The starting design is an antibody Fv set against the strands and a neighboring helix of a HicA family toxin, from a type II toxin-antitoxin system in Synechococcales. All structures here are models, and the effects on binding are estimates that no experiment has tested.

Target: MVRLSGFRYRDVVKRLKRVGFAFDRQAAGSHEIWYQASGQRYTTIPNHPGDMPEGTLRAILRQAGVSVDDFLAH

Starting design: VH: QVQLKESGPGLVAPSQSLSITCTVSGFSLTDYAVNWIRQPPGKGLEWLGMIFGKSPAFYNSALKSRLSITKDNSKSQVFLKMNSLQTDDTARYYCARELTATLTDIKFDYWGQGTLVTVSA VL: DIQMTQTTSSLSASLGDRVTISCRASHDIYNYLNWYQQKPDGTLKLLIYYASRLQSGVPSRFSGSGSGTDYSLTISNLEQEDVATYFCQQALSFPRTFGGGTKLEIK

Numbering is sequential along each chain. Heavy-chain Phe52 lies against the target's Asp24, Ile33, Tyr35 and Tyr42, while heavy-chain Leu103 reaches its Thr44, Ala59 and Ile60. Target Tyr42 also takes hydrogen bonds from heavy-chain Glu98 and light-chain Arg96. Each round is compared with the working design, the best so far.

Round 1 pairs heavy-chain T100G with light-chain Y30E and is predicted to be severely damaging. Thr100 in CDR-H3 hydrogen-bonds to target Arg25 and rests on Tyr42, and Tyr30 in CDR-L1 lies against target Arg62. The variant has no reliable pose, so its contacts are unknown. A floppier loop or the missing ring could be responsible, and the pair is dropped.

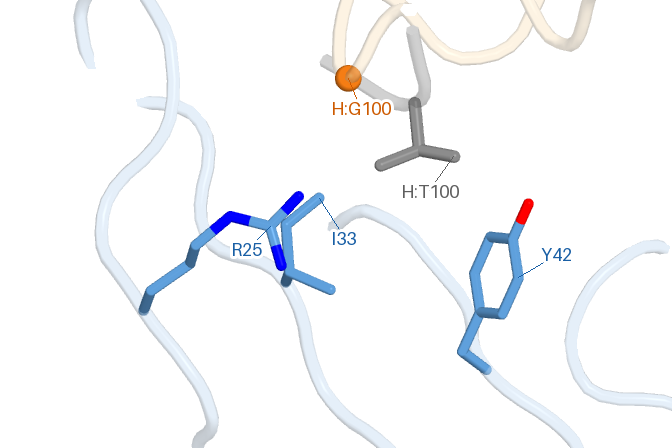
Heavy-chain T100G laid onto the earlier pose by Arg25, Ile33 and Tyr42, with the old side chain gray, the new one orange and target residues blue. Each close-up shows one of several predicted models, with close polar atoms joined by dashes; some don't hold up in repeat predictions, and the text doesn't count them.

In round 2, heavy-chain P56V is predicted to be beneficial. Proline at this CDR-H2 position touches target Tyr35 and Ala37, whereas valine keeps only Tyr35. Heavy-chain Lys54 and Ser55 lose backbone hydrogen bonds to target Asp24, but others form from heavy-chain Thr30 to target Arg25 and from heavy-chain Thr102 to target Thr44 and Gln63. Removing proline's constraint may let the loops settle differently. This becomes the working design.

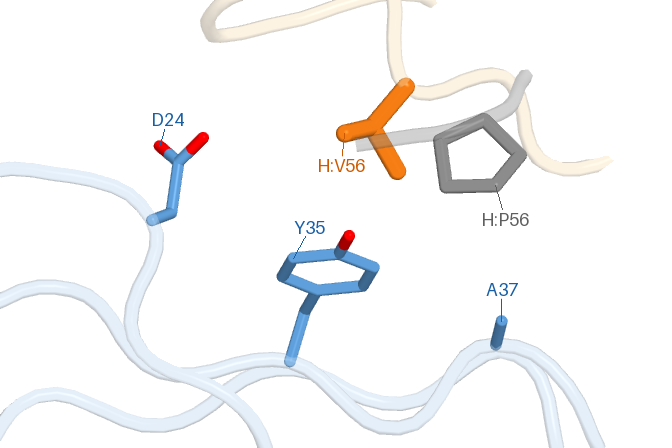
Heavy-chain P56V with target Asp24, Tyr35 and Ala37.

Heavy-chain I106T with light-chain R96W, in round 3, is expected to give a far weaker binder. Both original residues, in CDR-H3 and CDR-L3, only graze target Tyr42, with Ile106 also near Gln63. No dependable pose emerges, and those faint contacts do not explain so large a loss. Neither replacement is kept.

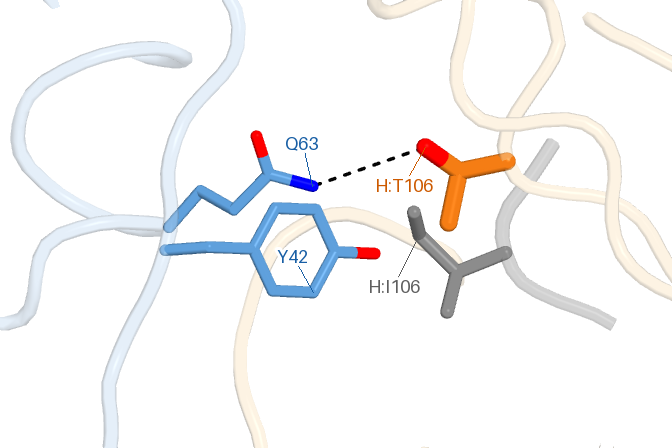
Heavy-chain I106T with target Tyr42 and Gln63.

Round 4 brings heavy-chain T30V and L99V, together predicted to be neutral. Position 30 in CDR-H1 gives up its backbone hydrogen bond to target Arg25, and position 99 in CDR-H3 loses a glancing contact with Tyr42. Backbone bonds from CDR-H3 to target Thr44 and Gln63 also go, apparently at little cost. The working design stays.

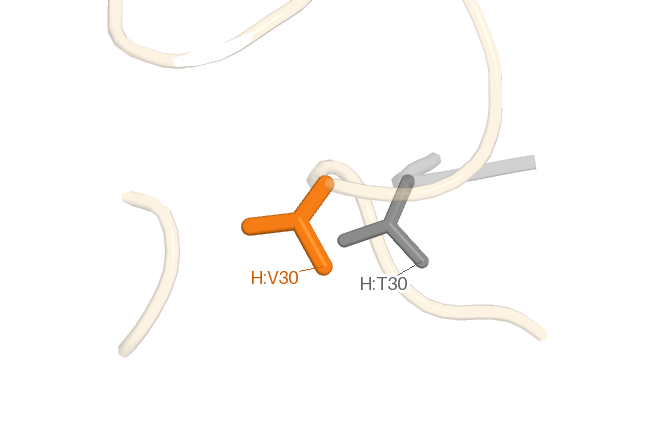
Heavy-chain T30V, with no target residue close enough to draw.

For round 5, heavy-chain S55G and light-chain S93H are predicted to be advantageous. Neither serine has a steady target contact. His93 in CDR-L3, longer and still polar, now hydrogen-bonds to the backbone of target Arg62. Gly55 makes no lasting contact but may ease the CDR-H2 turn, since heavy-chain Gly53 and Lys54 gain backbone bonds to target Asp24. Heavy-chain Thr30 and Thr100 lose their bonds to target Arg25. The two replacements cannot be credited separately, and both are carried forward.

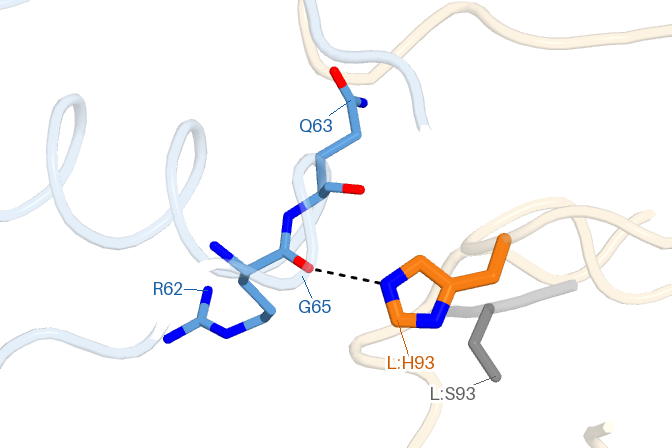
Light-chain S93H with target Arg62, Gln63 and Gly65.

Round 6, heavy-chain F52N plus L103Y, is predicted to be harmful. Of the patch that Phe52 covers, the small, polar asparagine retains only target Asp24. Tyr103 keeps leucine's backbone bond to target Gln63 and its contact with Ala59, but leaves Thr44 and Ile60. Reduced nonpolar packing at either site is a likely cause, and the pair is set aside.

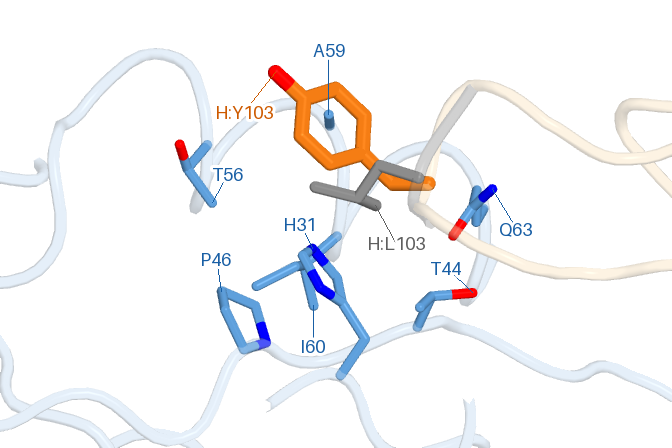
Heavy-chain L103Y with target His31, Thr44, Ala59, Ile60 and Gln63.

With heavy-chain F58L and I106K, round 7 is predicted to be strongly deleterious. Phe58 in CDR-H2 rests on target Gln40 and Arg41, while leucine meets Tyr42 instead. Lys106 abandons isoleucine's packing on Tyr42 and merely brushes Thr44 and Gln63. The CDR-H2 bonds to target Asp24 disappear too. Losing a flat ring or adding charge at a nonpolar contact could each contribute. Both are discarded.

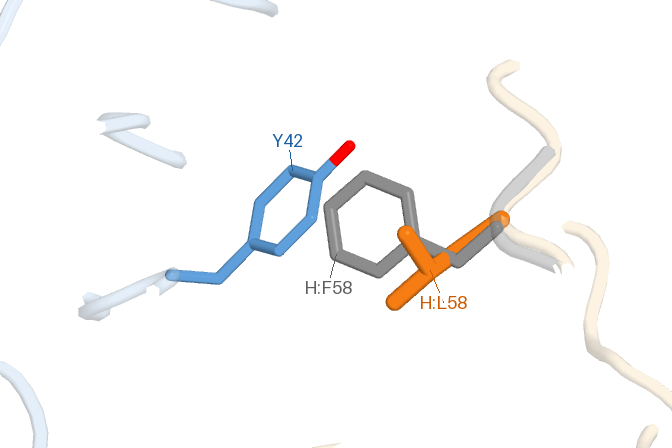
Heavy-chain F58L near target Tyr42, with the old binder laid onto the new pose.

Round 8 combines heavy-chain T102H with light-chain H93S, and a weaker binder is expected. Position 102 in CDR-H3 touches target His31 either way, though neighboring Ala101 loses its backbone bond to target Ala28. Returning to Ser93 removes the bond to target Arg62. That fits a useful role for His93 without isolating it, and the working design is unchanged.

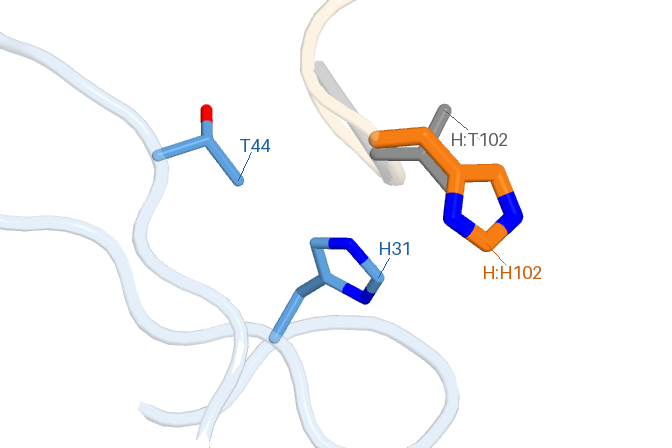
Heavy-chain T102H with target His31 and Thr44.

Heavy-chain A101V, alone in round 9, is predicted to be damaging. Alanine allows a backbone-to-backbone hydrogen bond with target Ala28, which valine exchanges for simple packing. The branched side chain probably hinders close approach of the two main chains, so alanine stays.

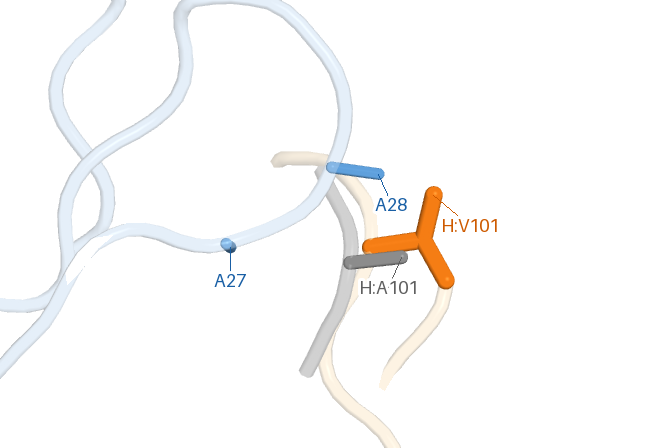
Heavy-chain A101V with target Ala27 and Ala28.

In round 10, heavy-chain T30D is predicted to be harmless. Threonine and aspartate both just skim target Arg25, so the added negative charge finds no salt bridge. Heavy-chain Phe52 slips off target Tyr42 and Gly53 loses its bond to Asp24, with little overall effect. The replacement is not adopted.

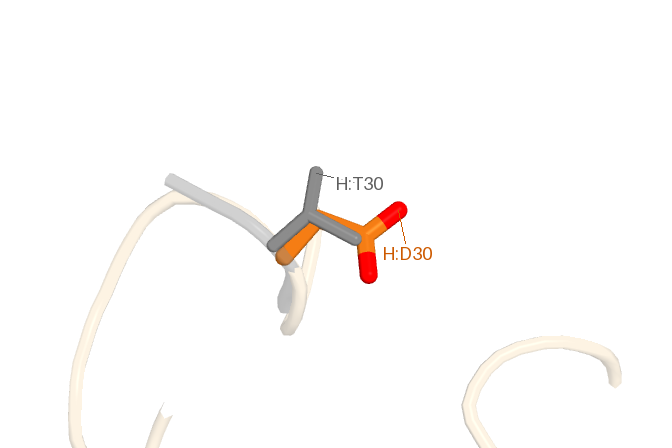
Heavy-chain T30D, with no target residue within drawing range.

Round 11 tests heavy-chain A33F, which is predicted to be tolerated, with no real gain. Alanine in CDR-H1 hardly reaches target Arg25, while phenylalanine lies against Arg25, Ile33 and Tyr42. However, backbone bonds from CDR-H2 to target Asp24 and from heavy-chain Leu103 to target Gln63 are lost, perhaps cancelling the extra packing. Alanine is retained.

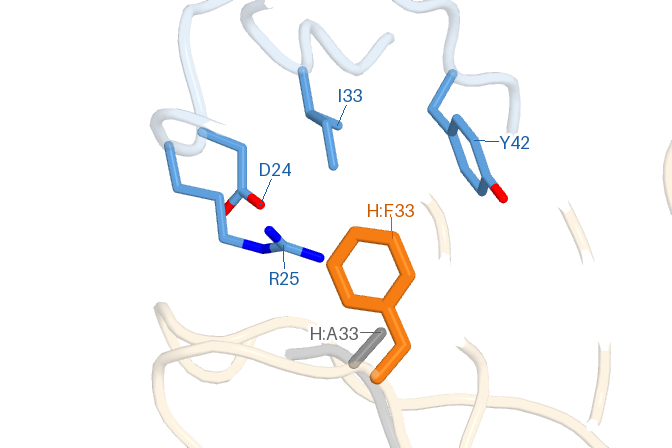
Heavy-chain A33F with target Asp24, Arg25, Ile33 and Tyr42.

Heavy-chain F58L and Y59R, in round 12, are predicted to be very harmful. Leu58 touches target Tyr35 and Gln40 but not Arg41, and Arg59 lacks the backbone bond that tyrosine makes to Gln40. The link from heavy-chain Ala101 to target Ala28 also breaks. F58L has now appeared in two large predicted losses, though never alone. The pair is dropped.

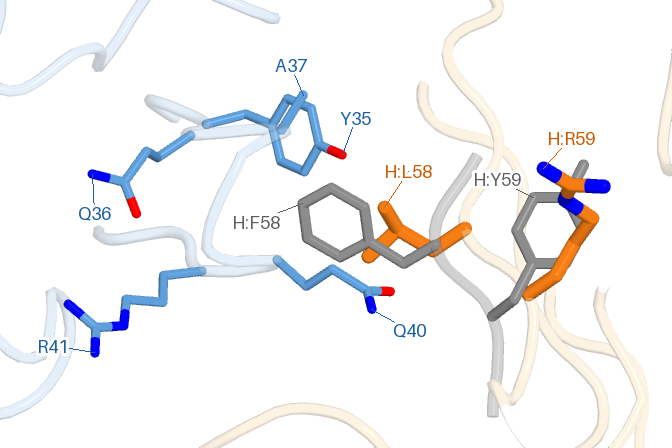
Heavy-chain F58L and Y59R with target Tyr35, Gln36, Ala37, Gln40 and Arg41.

Round 13 makes heavy-chain F52Y, and a much weaker binder is expected. Phenylalanine spans target Asp24, Ile33, Tyr35 and Tyr42, but tyrosine holds only Ile33, and the adjacent backbone bonds to Asp24 vanish. The site seems to have no room or partner for the added hydroxyl, so Phe52 stays.

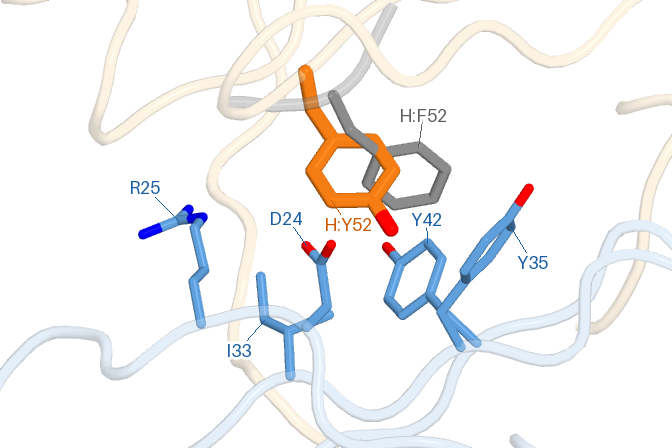
Heavy-chain F52Y with target Asp24, Arg25, Ile33, Tyr35 and Tyr42, the old binder laid onto the new pose.

In round 14, heavy-chain T102S with light-chain F94P is predicted to be helpful. Ser102 has less contact with target His31 than threonine does. Pro94 preserves phenylalanine's packing on target Tyr42 and adds a backbone bond to Arg41, possibly by stiffening CDR-L3. Heavy-chain Met50 and Glu98 close onto Tyr42 as Ile106 leaves it, and Ala101 loses its bond to target Ala28. The pair enters the working design, with individual contributions unresolved.

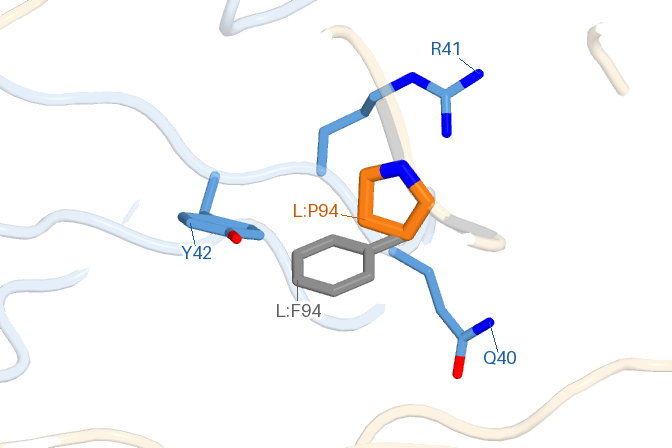
Light-chain F94P with target Gln40, Arg41 and Tyr42.

Light-chain Y30F and R96L, in round 15, are predicted to be neutral. Phe30 rests on target Arg62 as tyrosine does, suggesting that the hydroxyl is dispensable. Leu96 gives up arginine's hydrogen bond and most of its contact with target Tyr42. New packing of heavy-chain Ser102 on target His31 and light-chain Leu92 on target Gln63 may compensate. Neither is carried forward.

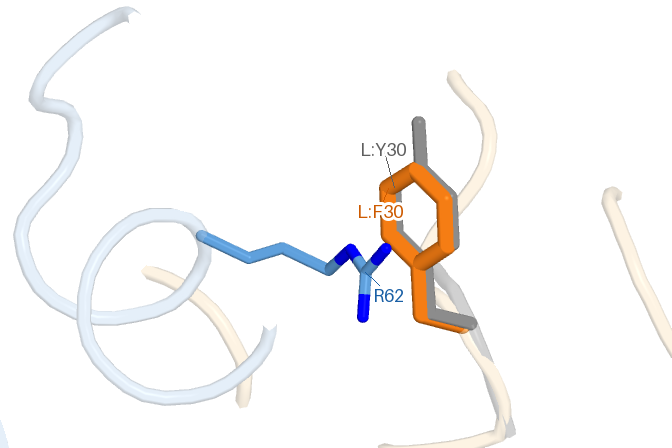
Light-chain Y30F with target Arg62.

The best design overall comes from round 14 and carries heavy-chain S55G, P56V and T102S with light-chain S93H and F94P. It has a confidently modeled interface and is expected to be a far stronger binder than the start.

Final design: VH: QVQLKESGPGLVAPSQSLSITCTVSGFSLTDYAVNWIRQPPGKGLEWLGMIFGKGVAFYNSALKSRLSITKDNSKSQVFLKMNSLQTDDTARYYCARELTASLTDIKFDYWGQGTLVTVSA VL: DIQMTQTTSSLSASLGDRVTISCRASHDIYNYLNWYQQKPDGTLKLLIYYASRLQSGVPSRFSGSGSGTDYSLTISNLEQEDVATYFCQQALHPPRTFGGGTKLEIK

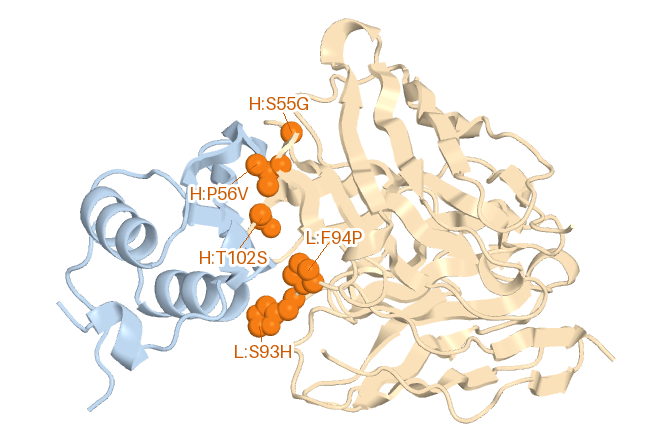
The whole final complex, target pale blue and binder pale orange, with side chains that differ from the start as orange spheres.

On the target's strands, the predictions favor phenylalanine at heavy-chain 52, covering Asp24, Ile33, Tyr35 and Tyr42. They also favor valine over proline at heavy-chain 56 and a small side chain at heavy-chain 101, near target Ala28. Less directly, they support heavy-chain Phe58 and Tyr59 beside target Gln40, and heavy-chain Gly55 with backbone bonds from its loop to target Asp24.

Toward the helix, the favored designs have an aliphatic heavy-chain Leu103 on target Ala59 and Ile60, a ring at light-chain 30 on target Arg62, and light-chain His93 bonding to the helix backbone. Light-chain Pro94 sits by target Arg41 and Tyr42. Evidence for all of these comes from paired replacements.

The predictions argue most clearly against tyrosine at heavy-chain 52 and valine at heavy-chain 101. Leucine at heavy-chain 58 and polar residues at heavy-chain 106 are suspect, as are the pairings that introduce heavy-chain Gly100, light-chain Glu30 or light-chain Trp96. Added charge at heavy-chain 30 or bulk at heavy-chain 33 brings no predicted gain.